The target is a bacterial ABM domain-containing protein, possibly a single domain of a longer chain. The site spans helices, loops and a short stretch of strand, and combines a methionine-rich hydrophobic patch with acidic side chains.

The target's sequence: MNMTTLLYAEIRLKADMKDEFLDLVNSPEGFPITKSKPGFISAETAISTDESGQNTFHLWEKWEKMEDFENYMQDPNRNPECEFMQKWGSTMDGPPKMIFPELLDL

The starting binder, a nanobody: QVQLVETGGGLVQPGGSLRLSCTASGFDVKDGVLTWYRQAPGKQRELVAVIRGGNGNTNYTDSVRGRFTISRDNTKNMVYLQMNSLKPEDTAVYYCNVFGLFSWGQGTQVTVSS

Predicted structure:
């Protein structure tokens, strides 16, 4: 049974790291890889800023099925030990919240 | 400060069982993507099992599917790997990780001796 997969992620950013975070997302190893993968459907992205000035990156991402997302996560540029993930992770204030809500037909 | 600590490894005969535990602090396991990896001597670290944030959906590498079960206890902030029908090929150091953590703990050794 194949079902559209929805990912919601929240990534709190370290102080003064917003521009570096977004530069990495826009780099060839960032979002362009994600968008090139079989089964990728769409993404919506946003930044929110709280009263303390902390930025949070928000992402809604749709995939044709969970298997497609799992295959994408096996890309060498998504290995936890690779240079890109180390740099990208250094901009984050803790692990992202990452959940896979049920997509509703309302 | 984010920390994941692996325990529960040991020496077991083929066909035996072990349950590994991963104690998390500094984030909620219910919201993260938690993964067990393993590394046998001279080999690259490989994905074993994953449990996803929110709905708790799981997946496994083919060599362990049907034998291993990943689960979590959100109240205790722990993730488990139940390993049944163990084989010598399962001998490795097992690591627990969360997406976004870019360092490894010491892991826990599992040895399946024939």
């Amino acid at each position: 049974m194949n079902m559209t997969t929805l990912l919601y992620a929240e990534i709190r950013l370290k102080a003064d790291m917003k521009d570096e975070f977004l530069d990495l997302v826009n780099s060839p190893e960032g979002f362009p890889i994600t968008k090139s993968k079989p089964g990728f459907i769409s993404a919506e992205t946003a930044i929110s800023t709280d009263e303390s000035g902390q930025n949070t990156f928000h992402l809604w991402e749709k995939w044709e099925k969970m298997e497609d997302f799992e295959n994408y996560m096996q890309d060498p540029n998504r290995n936890p030990e690779c240079e890109f993930m180390q740099k990208w992770g250094s901009t984050m204030d803790g692990p992202p919240k990452m959940i896979f809500p049920e997509l509703l037909d309302l | 400060q984010v920390q994941l600590v692996e325990t529960g490894g040991g020496l077991v005969q083929p066909g035996g069982s072990l349950r590994l535990s991963c104690t998390a602090s500094g984030f909620d396991v219910k919201d993260g993507v938690l993964t067990w990896y393993r590394q046998a001597p001279g080999k690259q670290r490989e994905l074993v099992a994953v449990i996803r944030g929110g709905n708790g959906n799981t997946n496994y590498t083919d060599s362990v599917r049907g034998r291993f079960t990943i689960s979590r206890d959100n109240t205790k902030n722990m993730v488990y790997l139940q390993m049944n029908s163990l084989k010598p090929e399962d001998t490795a150091v097992y690591y627990c990780n969360v997406f976004g953590l870019f360092s490894w703990g010491q892991g826990t050794q599992v040895t399946v001796s024939s």

Residues are numbered sequentially along each chain, not by an antibody scheme. All structures and outcomes here are computed predictions about the interface, not measurements.

At the start, the binder's Phe99, in the CDR3 loop, lies against target Met73, Met85, Pro96 and Met98. In CDR1, Asp31 shares a backbone hydrogen bond with target Met98. Arg52 in CDR2 and Arg45 in the framework form salt bridges with target Glu70 and Glu81, respectively. Each variant is built on the running best, initially this design, and every swap is in the binder.

With tyrosine in place of Phe99 and proline in place of Phe102, how well does this binder bind? About as well as before, the prediction says, so neither swap is kept. Tyr99 holds target Met73 and Met98 but gives up Met85 and Pro96. Pro102, also in CDR3, retains a backbone hydrogen bond to target Gln86 and rests against it, leaving Pro80, Met85 and Gly89. The contacts do not explain why these losses cost so little.

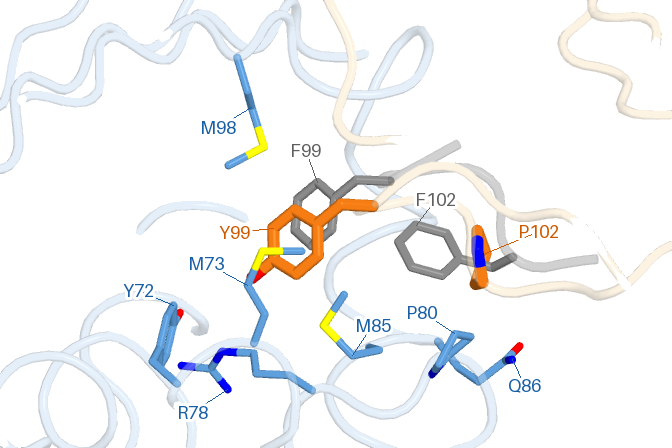
Tyrosine in place of Phe99 and proline in place of Phe102 near target Met73, Met85, Gln86 and Met98, with old side chains gray, new ones orange and target residues blue. Here and below, any dashes link polar atoms that lie close in one sampled model; the text counts only contacts that most of the models share.

Is the effect on affinity of tryptophan in place of Asp31 and tyrosine in place of Asn55 positive, negative, or null? Negative, as modelled, and both swaps are dropped. Trp31 leans on target Met98 but loses the backbone bond to it and the contact with Lys97. In CDR2, Tyr55 trades a hydrogen bond to target Phe100's backbone for contact with Met66. The new aromatic contacts apparently fail to repay what is lost.

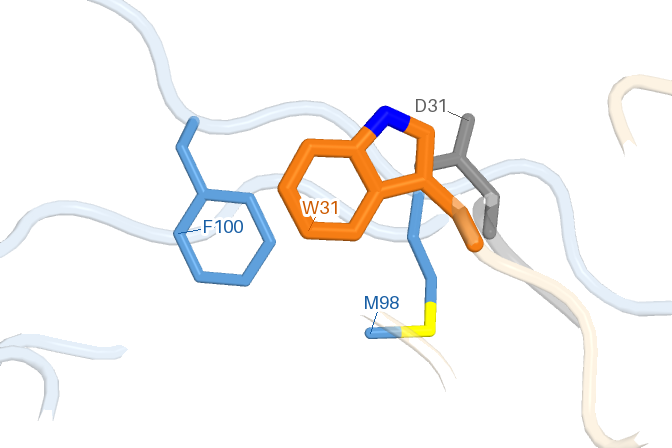
Tryptophan in place of Asp31 near target Met98 and Phe100, with the old binder laid onto the new pose.

If the variant with threonine in place of Asp31 and histidine in place of Val50 were made, would it lose grip on the target? Yes, its predicted grip would loosen greatly, and it is set aside. No reliable bound arrangement emerges, so the new contacts are unknown. Val50, in CDR2, has no steady target contact to lose; a larger, polar histidine might disturb the binder itself, though either swap could be responsible.

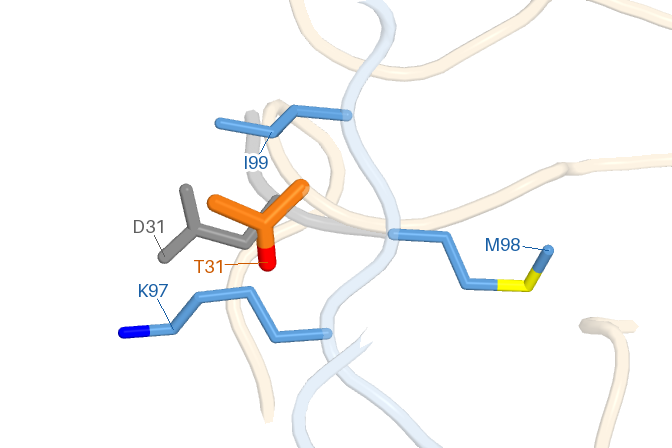
Threonine in place of Asp31, with target Lys97, Met98 and Ile99.

With glutamate in place of Val33 and arginine in place of Gly54, how well is this binder expected to bind? Probably about as well as before, so the running best stands. In CDR1, Glu33 only grazes target Met98, where valine sat snugly. Arg54, in CDR2, gains packing against target Ile99 but brings its positive charge near Lys97. Gains and penalties may roughly cancel.

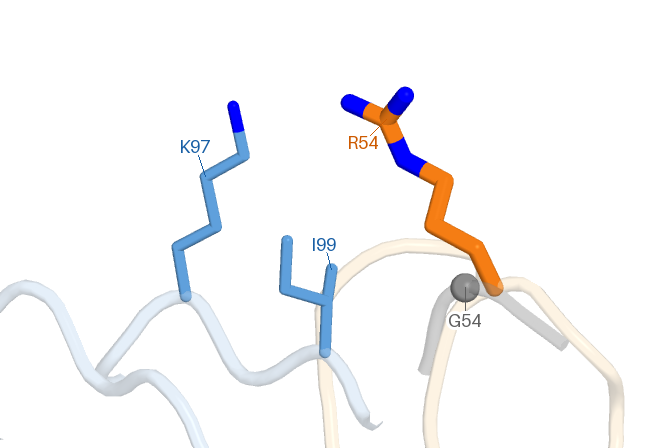
Arginine in place of Gly54, with target Lys97 and Ile99.

Do tyrosine in place of Asp31 and serine in place of Phe99 have a positive, negative, or null effect on affinity? The computed effect is negative, and neither is kept. Tyr31 preserves the backbone bond to target Met98 and adds contact with Ile99. Ser99, however, merely brushes target Pro95 and Pro96. The likely cost is that a small polar side chain leaves the target's methionines uncovered.

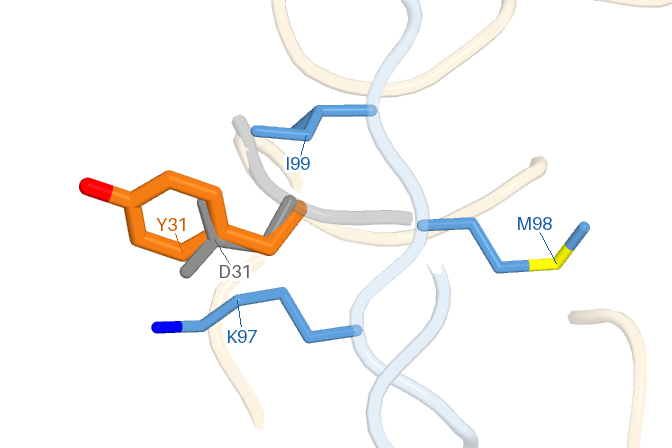
Tyrosine in place of Asp31, with target Lys97, Met98 and Ile99.

Would a variant with asparagine in place of Asp31 and aspartate in place of Asn59 lose grip? No, its modelled grip stays about the same, and the running best is unchanged. Asn31 keeps both the contact with target Lys97 and the backbone bond, suggesting that a negative charge is dispensable here. Asp59, in CDR2, still touches target Glu70 but exchanges a hydrogen bond for a meeting of like charges, at no evident net cost.

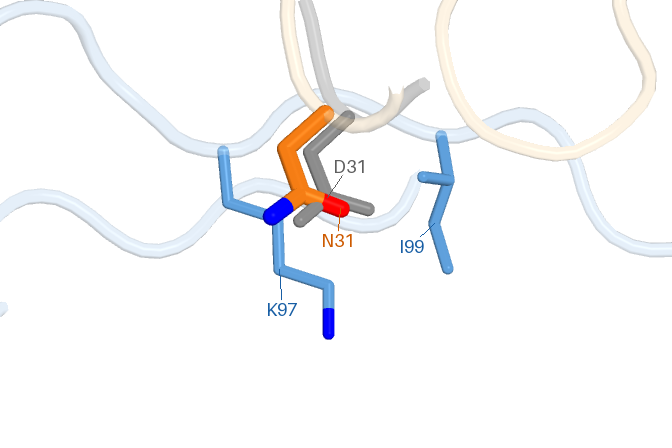
Asparagine in place of Asp31, with target Lys97 and Ile99.

Given glutamate in place of Phe27 and tyrosine in place of Phe99, how well does this binder bind? Far less well, by prediction, with no trustworthy placement on the target, so it is dropped. Tyr99 was tolerated earlier with a different partner swap, which casts suspicion on Glu27. The original CDR1 ring rests on target Pro95, a nonpolar surface that a carboxylate would suit poorly.

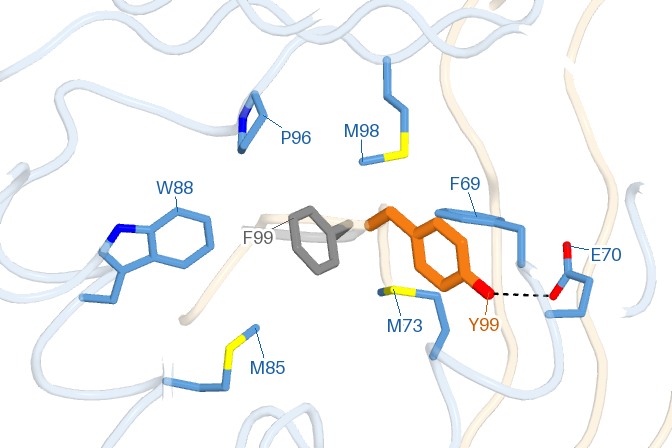
Tyrosine in place of Phe99, with target Met73, Met85, Trp88, Pro96 and Met98.

Is the effect of glycine in place of Asp31 and tryptophan in place of Phe99 positive, negative, or null? Negative for predicted affinity, and both are discarded. Gly31 keeps the backbone bond but loses target Lys97. Trp99 retains the old ring's partners and adds target Trp88, while binder Asn55 loses its hydrogen bond. A more flexible loop or a crowded ring could outweigh the added contact.

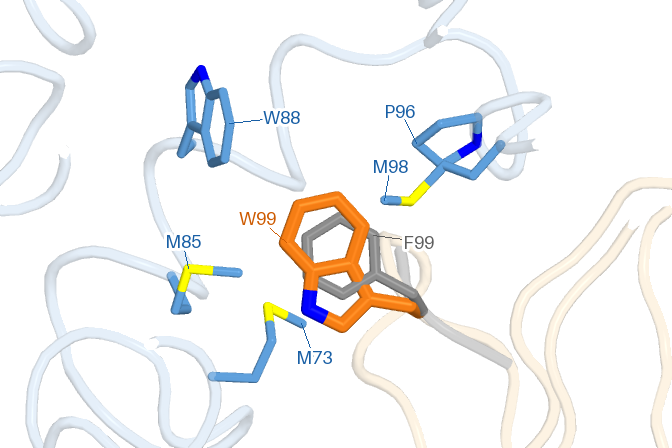
Tryptophan in place of Phe99, with target Met73, Met85, Trp88, Pro96 and Met98.

If the binder had aspartate in place of both Gly32 and Gly53, would it lose grip? Yes, its grip is expected to loosen sharply, and the variant is left behind. No dependable complex is predicted. Both glycines, in CDR1 and CDR2 respectively, lightly touch the target around Met98, so aspartates there might force charge against a greasy surface where water cannot stabilize it.

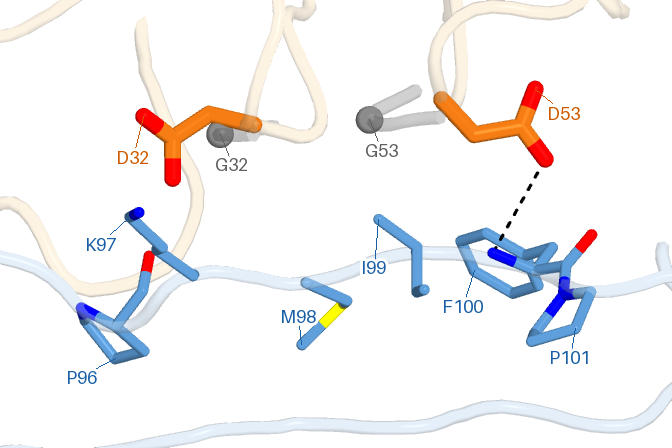
Aspartate in place of Gly32 and Gly53, with the target stretch from Pro96 to Pro101.

With aspartate in place of Arg52 and leucine in place of Phe99, how well should this binder bind? Less well than before in the model, so the running best stays. Asp52 touches target Phe100 but loses Met66 and the salt bridge with Glu70. Leu99 reaches target Met73 and Met98 but not Met85 or Pro96. Tyr99 shed those same contacts without a net penalty, which hints that the acid near target Glu70 contributes.

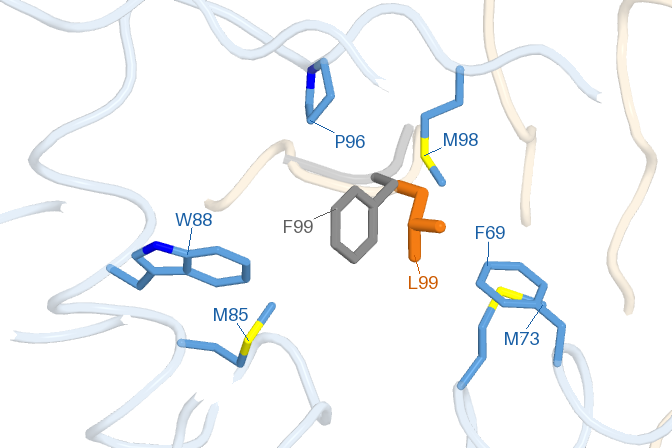
Leucine in place of Phe99, with target Met73, Met85, Pro96 and Met98.

For leucine in place of Arg52 and tyrosine in place of Asn59, is the effect on affinity positive, negative, or null? Roughly null, as computed, and neither carries forward. Leu52 keeps target Met66 and Phe100, and Tyr59 lies against Glu70, but the salt bridge and hydrogen bond to that glutamate vanish. Nonpolar contact may therefore matter more than charge at position 52.

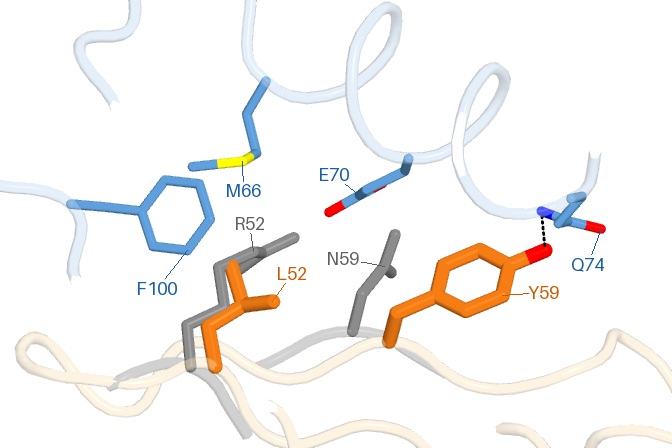
Leucine in place of Arg52 and tyrosine in place of Asn59, with target Met66, Glu70 and Phe100.

Would a variant with isoleucine in place of Val33 and proline in place of Gly53 lose grip? No, its predicted grip would tighten, and it becomes the running best. The longer Ile33 keeps target Met98 and reaches Phe69, while Pro53 settles onto target Met98 and Phe100, which glycine only skimmed. Together they seem to fill out the hydrophobic interface, although binder Asn55 loses its hydrogen bond and Phe99 some of its packing.

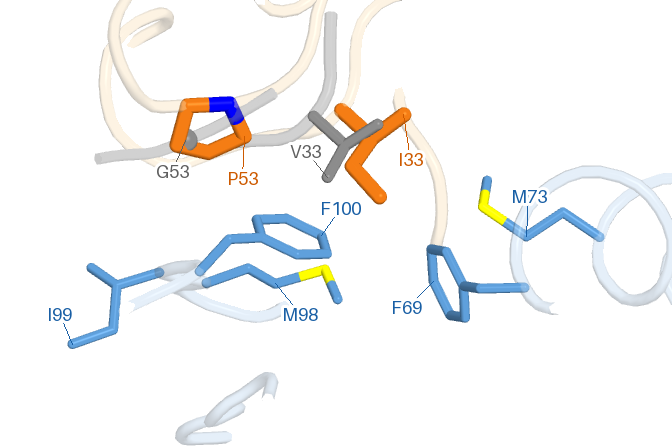
Isoleucine in place of Val33 and proline in place of Gly53, with target Phe69, Met98 and Phe100.

With lysine in place of Gly100 and leucine in place of Phe102, how well does this binder bind? Predicted binding is far weaker, and neither swap is kept. Lys100, in CDR3, presses against target Met85, Trp88 and Pro96, in a region that glycine hardly touched. Leu102 replaces light contacts with firmer ones at target Gln86, Gly89 and Ser90. Contact increases, but burying lysine's charge among nonpolar residues probably costs more than it earns.

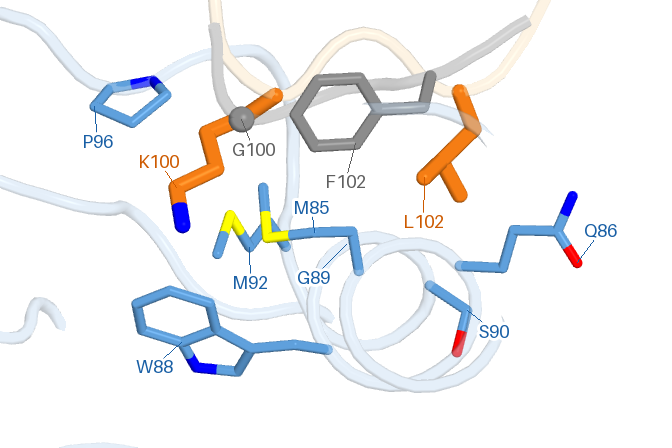
Lysine in place of Gly100 and leucine in place of Phe102, with target Met85, Gln86, Trp88 and Pro96.

Is the effect of phenylalanine in place of Pro53 and arginine in place of Asn59 positive, negative, or null? Strongly negative for modelled affinity, so the running best holds. Phe53 adds target Phe69, but the binder shifts, and Arg59 bonds to target Asn79 rather than Glu70. Binder Ile33 loses target Phe69, and Arg52 loses target Met66 and its salt bridge. The bulky ring may be displacing its neighbors, though arginine could share the blame.

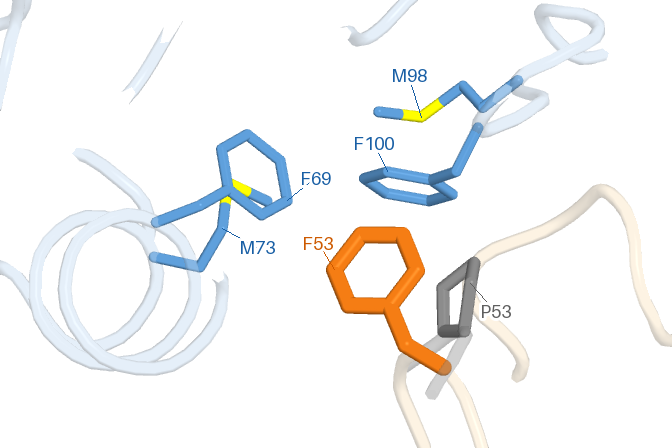
Phenylalanine in place of Pro53 near target Phe69, Met73, Met98 and Phe100, with the old binder laid onto the new pose.

If the variant with asparagine in place of Pro53 and lysine in place of Gly100 were made, would it lose grip? Yes, its computed grip would loosen greatly, and it is dropped. The binder cannot be placed with any certainty. Lys100 is again a suspect, but a polar asparagine may also forfeit proline's fit against target Met98 and Phe100.

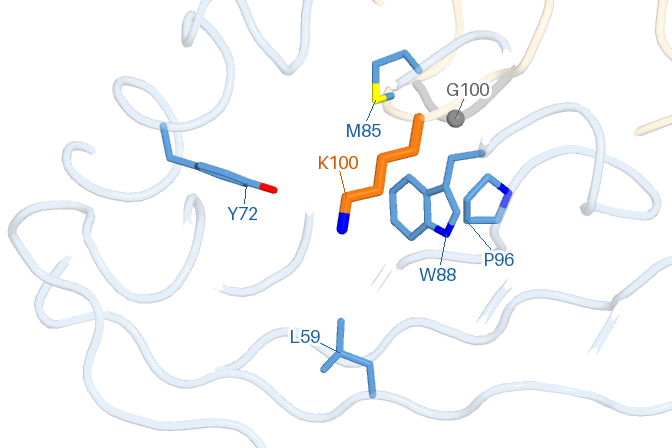
Lysine in place of Gly100, with target Tyr72, Met85, Trp88 and Pro96.

With glutamate in place of Asp31 and tyrosine in place of Arg52, how well is this binder expected to bind? Probably better than before, and both swaps join the running best. Glu31 repeats aspartate's contacts. Tyr52 gives up the salt bridge and target Phe100, but spreads across Met66, Phe69, Glu70 and Met73 and hydrogen-bonds to Gln74. Binder Asn57 takes over from Asn59 in bonding to target Glu70. The ring's broad coverage is a plausible cause, though it is not tested alone.

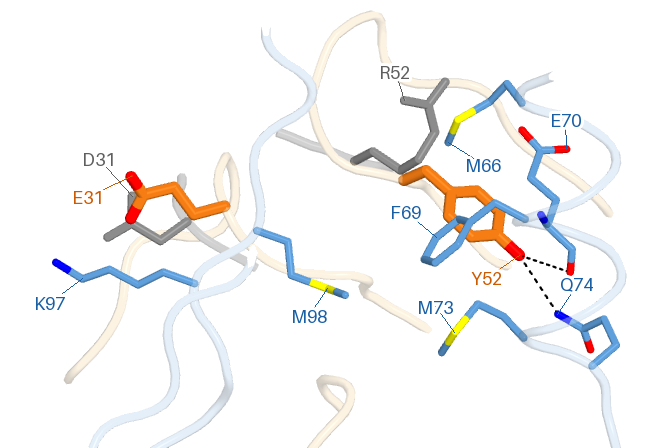
Tyrosine in place of Arg52 and glutamate in place of Asp31, with target Met66, Phe69, Glu70, Gln74 and Lys97.

Do arginine in place of Asn57 and alanine in place of Phe102 have a positive, negative, or null effect on affinity? Positive, by prediction, making this the running best. In CDR2, Arg57 turns a hydrogen bond with target Glu70 into a salt bridge and lies along Met66, while binder Asn59 regains its bond to that glutamate. Ala102 leaves target Met85 and Gly89 but stays against Gln86, gaining a backbone hydrogen bond to it. The restored charge pairing and the backbone bond may both help.

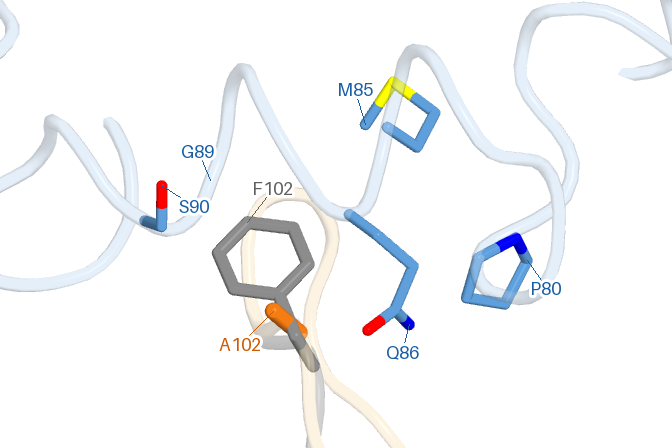
Alanine in place of Phe102, with target Pro80, Met85, Gln86 and Gly89.

That variant is the best overall, with a confidently modelled interface and far better predicted binding than the start. It carries Glu31, Ile33, Tyr52, Pro53, Arg57 and Ala102.

Its sequence: QVQLVETGGGLVQPGGSLRLSCTASGFDVKEGILTWYRQAPGKQRELVAVIYPGNGRTNYTDSVRGRFTISRDNTKNMVYLQMNSLKPEDTAVYYCNVFGLASWGQGTQVTVSS

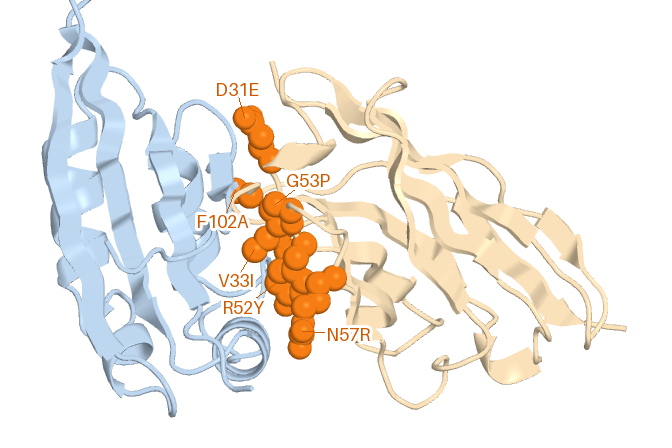
The whole final complex, with the target pale blue, the binder pale orange and the side chains that differ from the start as orange spheres.

The predictions favor a binder that covers this target's hydrophobic patch with well-fitted nonpolar side chains: isoleucine at 33 and proline at 53 around target Met98, tyrosine at 52 over target Met66 and Phe69, and phenylalanine at 99 against target Met73, Met85 and Trp88. The binder's Val2, Phe27 and Val98 cover target Pro95.

Around that core, they favor polar partners: binder Arg57 and Asn59 for target Glu70, and binder Arg45 for target Glu81. Positions 31 and 102 bond through their backbones to target Met98 and Gln86, respectively. Aspartate, asparagine or glutamate appears to suit 31, and a small side chain suffices at 102.

Because the swaps come in pairs, what to avoid is inferred: charge at 27, 32, 53 or 100, an acid at 52, histidine at 50, a bulky ring at 53, and a small polar residue at 99. In these predictions, extra contact seems to pay only when its size and chemistry match the surface it meets.